Side-chain replacements in a minibinder against a DUF4240 domain-containing protein

The target is a DUF4240 domain-containing protein from Actinomycetes.

Target sequence: MTDDGRRDLARMRASARVWPELRCEPGPDAGFPEDVNFERRAEVLRALQHDRRPGDLELVRWLLAQEVAQCRRSWGLAEETQLAGYLLAEYRQVEDVWLQWDLKSANFDTQCGYDGLYLVAAGVTATIEFVRASEHADRDAVLAYLHNADGVPEWSEPELAAWFAARREWFPATPG

Starting binder sequence: KLVEEYTNEELLEHALALVGWARAGKVSDETAYEFIENALSFLDFETADPEEVEEVLDFMREYER

Here is the predicted structure of the unmutated complex.
Amino acid sequence: MTDDGRRDLARMRASARVWPELRCEPGPDAGFPEDVNFERRAEVLRALQHDRRPGDLELVRWLLAQEVAQCRRSWGLAEETQLAGYLLAEYRQVEDVWLQWDLKSANFDTQCGYDGLYLVAAGVTATIEFVRASEHADRDAVLAYLHNADGVPEWSEPELAAWFAARREWFPATPG
Amino acid sequence: KLVEEYTNEELLEHALALVGWARAGKVSDETAYEFIENALSFLDFETADPEEVEEVLDFMREYER
């Protein structure tokens, strides 16, 4: 985390007109799928990790959406991308299942490495009920993903609680 | 697209791109190795193009040394 990340975070909190300065943006080399603002967003995400506020929900949603855009154009799964998803997960909003699915399904590497538990952050049962009642284009794909071959939810509420404990340890709020 | 829907050709294209980017210094060898390993875990080695597989495996072996 740097002073630049803390400064950018403060600017972004003060005005949504700042946000496009950090948007996912292709670089000059057509042979390499660079996102020229990836590092700058990563510094903001690290600043958010250490200074979390209830009012940042829309900002965190926007930042994760930029990670989705980056992943859809590219490869891999960065730690800071996972951090963005974790920061959003701690707000526990069922409707964010769609944004989490966008990231999980964005490329081969996110499908392999981005935890499915991000999708059920608001609660396993609560998320399944929300998805089942939805008219979203991804409804059936997500619903199928959230269940195992026997039609039982893939994860349990205790597994979700343990997952959050591990994520908090991996992304601690206190710098250390 | 689901991971099960990736063909050998698509998996090798991904892996070879990562090899090329690592050799060009665009990504670290460690990062490339990690994501190539994921792609190889889905590859059907019995039907994959053996020349492309060997090129990818050569990179993996160099990193492992």

All structures and binding effects described here are predicted by computation, not measured in a laboratory.

The first design carries Y6H, at a binder loop position where tyrosine rests against the target's Phe108. Predicted affinity decreases sharply, and the starting sequence is retained. The variant cannot be placed reliably on the target, so its contacts are unknown. The smaller, more polar histidine ring is probably a poorer partner for phenylalanine.

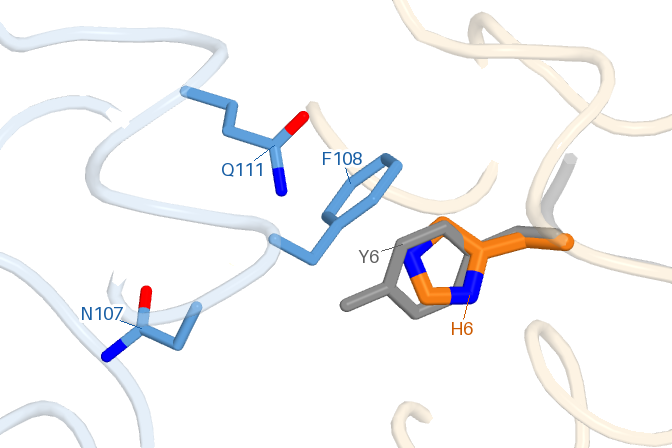
Y6H laid onto the earlier pose near target Asn107, Phe108 and Gln111, with the old side chain gray, the new one orange and target residues blue. Dashes in these pictures mark polar contacts in a single prediction; a bond that most other predictions lack is treated as absent in the text.

L18P replaces a leucine in the binder's first helix that lies against the target's Trp75. This design is predicted to bind more weakly than the start and is set aside. No dependable bound structure emerges. Proline lacks the backbone NH that a helix uses for hydrogen bonding, so it may distort the helix as well as remove a nonpolar contact.

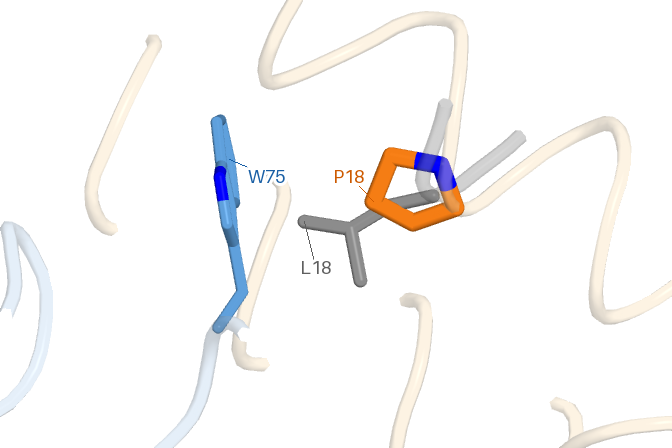
L18P beside target Trp75.

The next design combines G20A/V27A. Gly20, in the binder's first helix, has no consistent contact with the target, while the loop residue Val27 touches target Phe32 and Trp75. The pair is expected to enhance affinity, and this becomes the best design so far. Ala20 only grazes Phe32, and Ala27 makes no lasting contact. Elsewhere, binder Ala17, Ala24 and Ala39 now meet target Trp75, Phe32 and Phe108, respectively. Binder Trp21 loses its contact with target Pro33 and its hydrogen bond to the backbone of target Gly31, and binder Lys26 loses its salt bridge to target Asp29. Alanine may steady the helix better than glycine, or the smaller residue at 27 may let the binder settle differently; neither replacement can be credited alone.

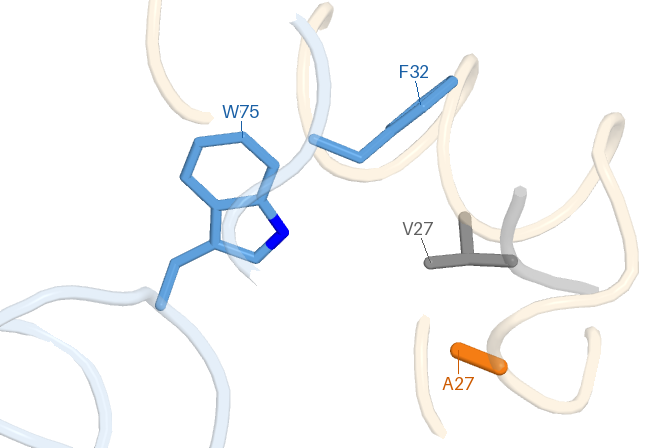
V27A with target Phe32 and Trp75.

With both alanines carried forward, V3I enlarges a binder loop residue that contacts target Phe108 and Gln111. Predicted affinity decreases, so valine stays. Isoleucine keeps both partners and makes a backbone hydrogen bond to Gln111, while binder Ala24 parts from target Phe32. The added bulk may shift the binder, but the local contacts do not explain the decline.

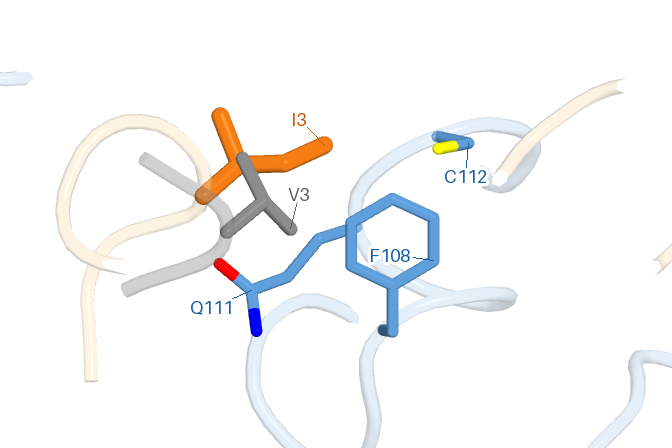
V3I among target Phe108, Gln111 and Cys112.

H14W alters a histidine in the binder's first helix that touches target Trp75 and Phe108 and forms a hydrogen bond to target Asp109. The replacement is expected to reduce affinity greatly and is dropped. The modelled complex is too uncertain to interpret. Histidine plausibly suits this site by fitting against the aromatic rings while offering a polar nitrogen to the carboxylate, a geometry that the larger indole may not match.

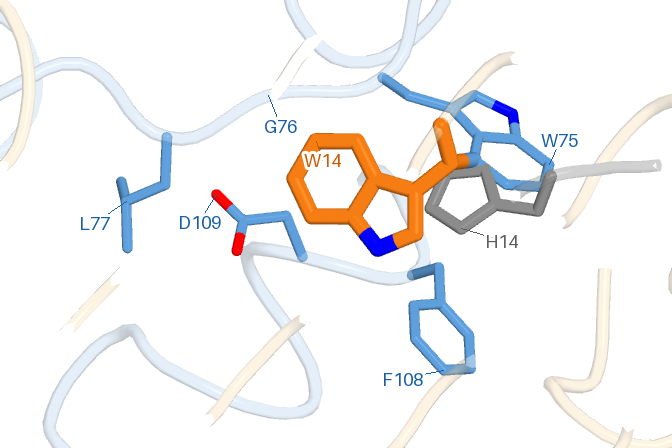
H14W with target Trp75, Phe108 and Asp109.

In K26E/A39T, the binder changes at a loop lysine that leans on target Phe32 and at a second-helix alanine that meets target Phe108. The design is predicted to bind much more weakly, and neither replacement is kept. It has no convincing bound arrangement. Glutamate could be repelled by the target's Asp29 and Glu34, and branched threonine could fit the helix poorly, but the two effects cannot be separated.

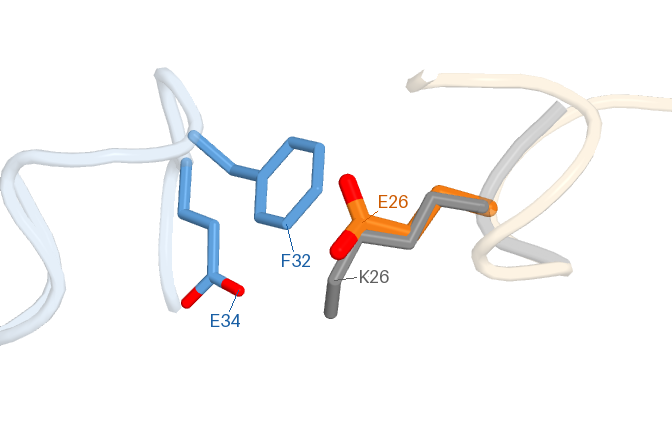
K26E laid onto the earlier pose near target Phe32 and Glu34.

Another pair, K1F/N38D, replaces binder Lys1, whose backbone forms a hydrogen bond to target Gln111, and binder Asn38, which touches target Cys112 from the second helix. A large decrease in predicted affinity follows, and both are discarded. No trustworthy pose is found. Aspartate may bring unwelcome negative charge near the target's Asp109, although the phenylalanine could also be responsible.

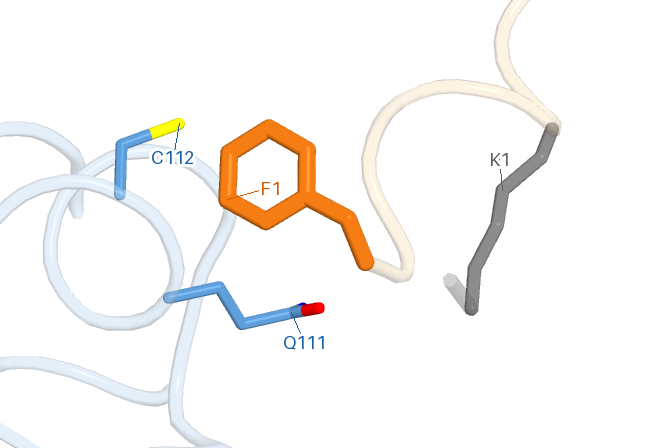
K1F laid onto the earlier pose near target Gln111 and Cys112.

N38A changes that same asparagine alone, trimming the side chain that contacts target Cys112. This is expected to reduce affinity, and Asn38 remains. Alanine only brushes target Phe108 and Cys112, which suggests that it is too short to fill this part of the interface.

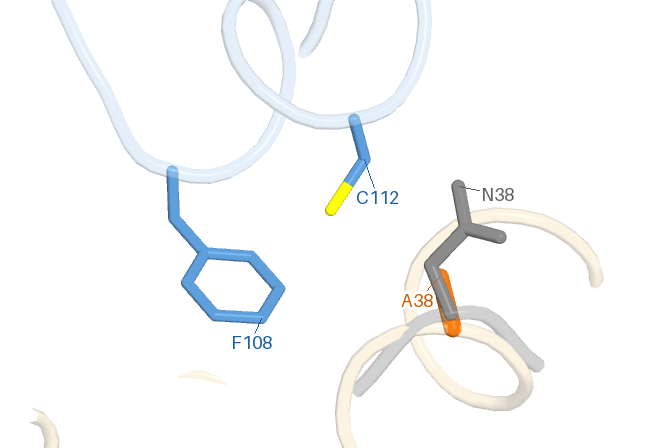
N38A beside target Phe108 and Cys112.

T31Y falls in the binder's second helix. Thr31 touches target Trp75 in the starting complex but has no regular partner in the best design so far. Predicted affinity increases greatly, and the tyrosine is carried forward. Its ring lies along the target loop of Gly76, Leu77 and Ala78, and it forms hydrogen bonds to the backbone of Leu77 and Ala78. Binder Val3 and Phe42 also gain contact with target Cys112, while binder Ala39 draws away from target Phe108. The likely advantage is reach: tyrosine spans a gap that threonine cannot, covering the loop and delivering a hydroxyl to its main chain.

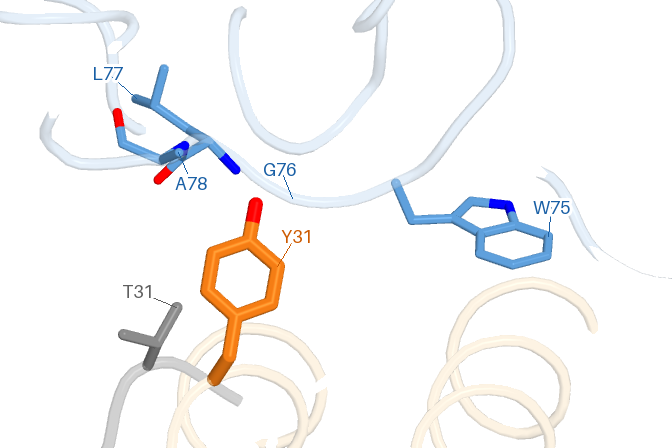
T31Y with target Trp75, Gly76, Leu77 and Ala78.

One helical turn along the binder, F35L replaces a phenylalanine that sits against target Gly76, Leu77 and Asp109. The variant is predicted to bind far more weakly, so Phe35 is retained. Leucine reaches only Asp109, and binder Tyr31 loses its contact with Gly76 and its hydrogen bond to target Ala78. The broad phenyl ring seems both to cover the loop and to help position the neighbouring tyrosine.

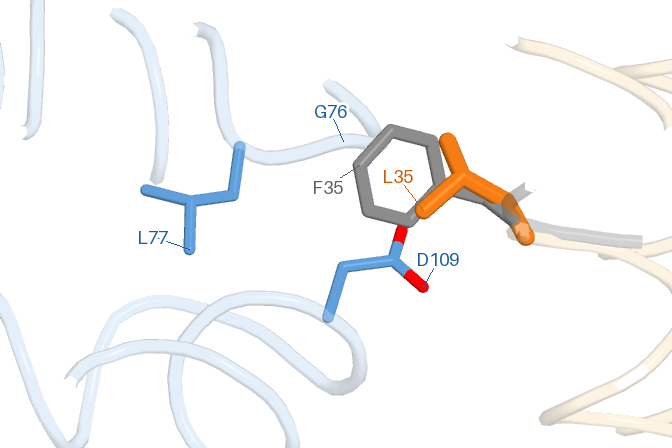
F35L with target Gly76, Leu77 and Asp109.

E37Q removes the charge from a second-helix glutamate of the binder that has no persistent target contact. The design is predicted to bind more tightly and becomes the best design so far. Gln37 has no steady partner either, but its neighbour Asn38 gains contact with target Phe108 and a hydrogen bond to target Asp109, while binder Val3 leaves target Cys112. The effect appears indirect, perhaps through less repulsion from an acidic target or a small adjustment of the helix.

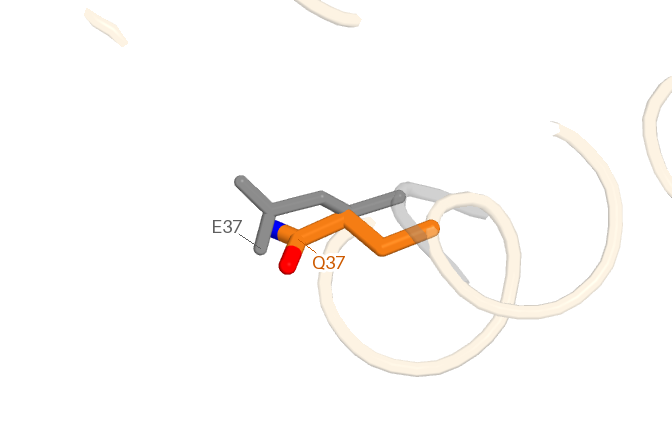
E37Q, with no target residue close enough to be drawn.

F35L is then made in the design containing Gln37, where Phe35 still contacts target Gly76, Leu77 and Asp109. Predicted affinity again decreases steeply, and the phenylalanine stays. Leucine keeps only Asp109, while binder Leu18, Ala24 and Tyr31 separate from target Trp75, Phe32 and Gly76, respectively. The same result in two backgrounds suggests that this site needs the size and shape of a ring as well as hydrophobicity.

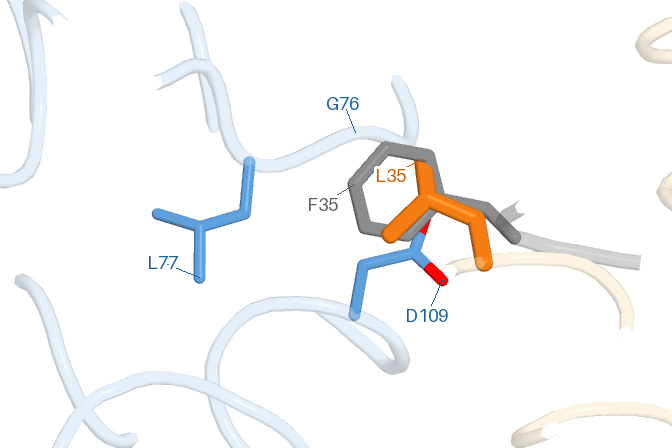
F35L in the Gln37 background, with target Gly76, Leu77 and Asp109.

A17R puts a long, charged side chain where an alanine of the binder's first helix meets target Trp75. It is expected to reduce affinity substantially and is not adopted. Arginine forms a salt bridge with target Glu34, and binder Tyr6 now reaches Trp75. However, binder Leu18 and Trp21 both lose Trp75, and binder His14 loses target Phe108. The binder apparently shifts to accommodate the arginine, and the ion pair does not seem to repay the disturbed packing.

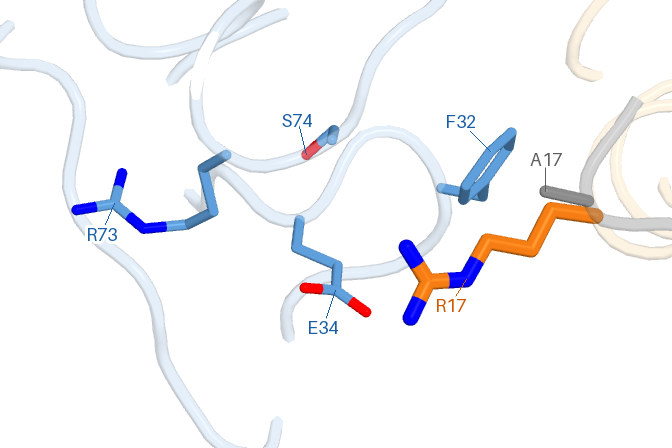
A17R, with the old binder laid onto the new pose, near target Phe32, Glu34, Arg73 and Ser74.

Y31K exchanges the binder tyrosine that now covers target Gly76 and Leu77 and forms a hydrogen bond to the Leu77 backbone. Much weaker binding is predicted, and Tyr31 is kept. The lysine variant has no well-defined position on the target. Taken with the threonine comparison, this implies that length is not enough, and that the flat ring, its hydroxyl or both are needed.

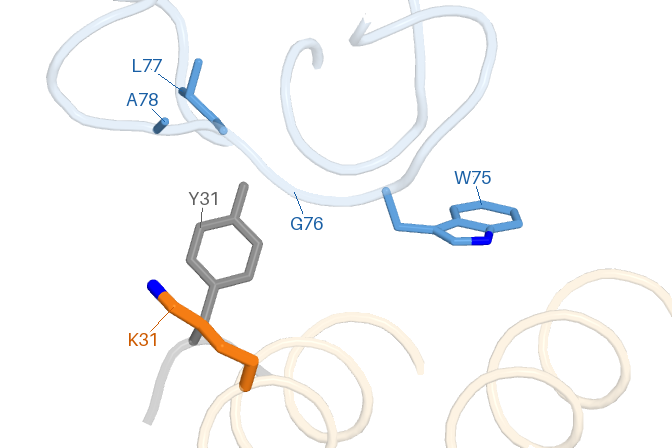
Y31K with target Trp75, Gly76, Leu77 and Ala78.

A39D changes a binder alanine that at this stage only skims target Phe108. Predicted affinity decreases by a wide margin, leaving alanine in place. Aspartate does press against Phe108, and binder His14 gains packing against target Asp109, but binder Trp21, Ala24 and Tyr31 lose target Pro33, Phe32 and Gly76, respectively. Removing water from a carboxylate to set it against a nonpolar ring is probably costly, and may displace the rest of the interface.

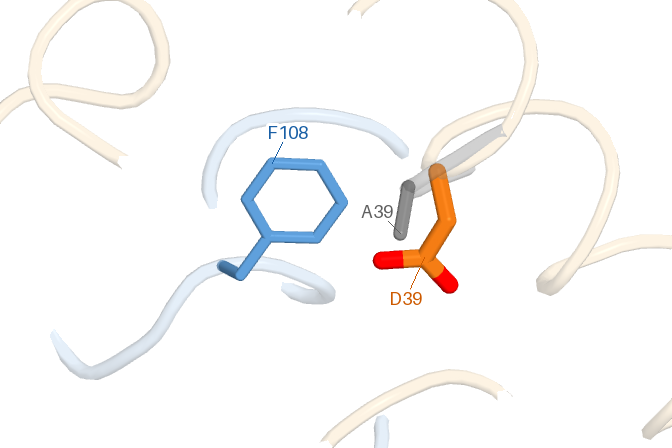
A39D beside target Phe108.

V3Q/H14Y alters two binder residues that share target Phe108. Val3 also contacts target Gln111, to which its backbone forms a hydrogen bond, and His14 touches target Trp75 and bonds to target Asp109. Together the replacements are expected to reduce affinity severely, and neither is carried forward. No reliable complex is predicted. Glutamine makes a nonpolar contact polar, and tyrosine, like tryptophan, may be too large at position 14, but the share of each is unknown.

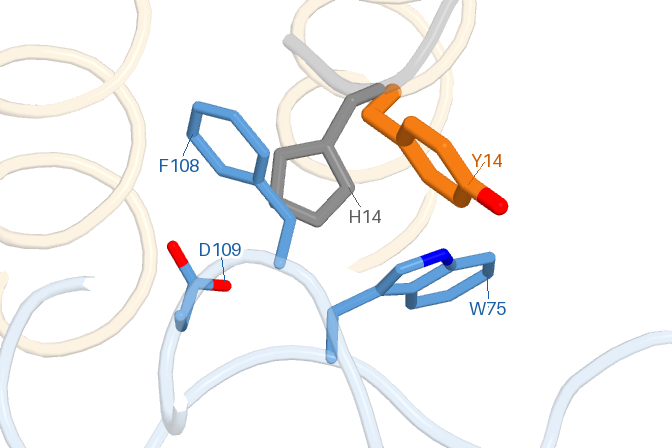
H14Y laid onto the earlier pose near target Trp75, Phe108 and Asp109.

The best design overall carries G20A/V27A/T31Y/E37Q. Its interface is modelled with confidence, and it is predicted to bind far more tightly than the start.

Final binder sequence: KLVEEYTNEELLEHALALVAWARAGKASDEYAYEFIQNALSFLDFETADPEEVEEVLDFMREYER

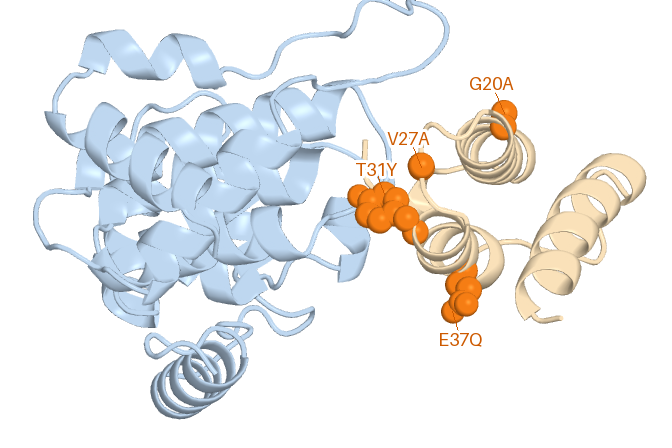
The whole final complex, with the target pale blue, the binder pale orange and the side chains that differ from the start as orange spheres.

The predictions favor a binder that covers the target's Phe32, Trp75 and Phe108 with closely fitting, largely nonpolar side chains. Binder Val3, Tyr6, Leu11 and Phe42 gather around Phe108; Ala17, Leu18 and Trp21 meet Trp75; and Trp21, Ala24 and Lys26 meet Phe32, with the lysine also pairing with target Asp29. Medium-sized polar residues, histidine at binder position 14 and asparagine at 38, supply hydrogen bonds to target Asp109. Over the target's Gly76 and Leu77, the preference is for aromatic rings: tyrosine at binder position 31, which gives the largest predicted gain, and phenylalanine at 35. The alanine pair at 20 and 27 and a neutral glutamine at 37 are also favored, despite little direct contact.

The same predictions argue against proline within the first helix, histidine at 6, bulkier residues at 3, 14 or 17, lysine at 31, leucine at 35, alanine at 38 and aspartate at 39. A new salt bridge or a closer contact appears to be a poor trade when it loosens the packing around the target's aromatic rings.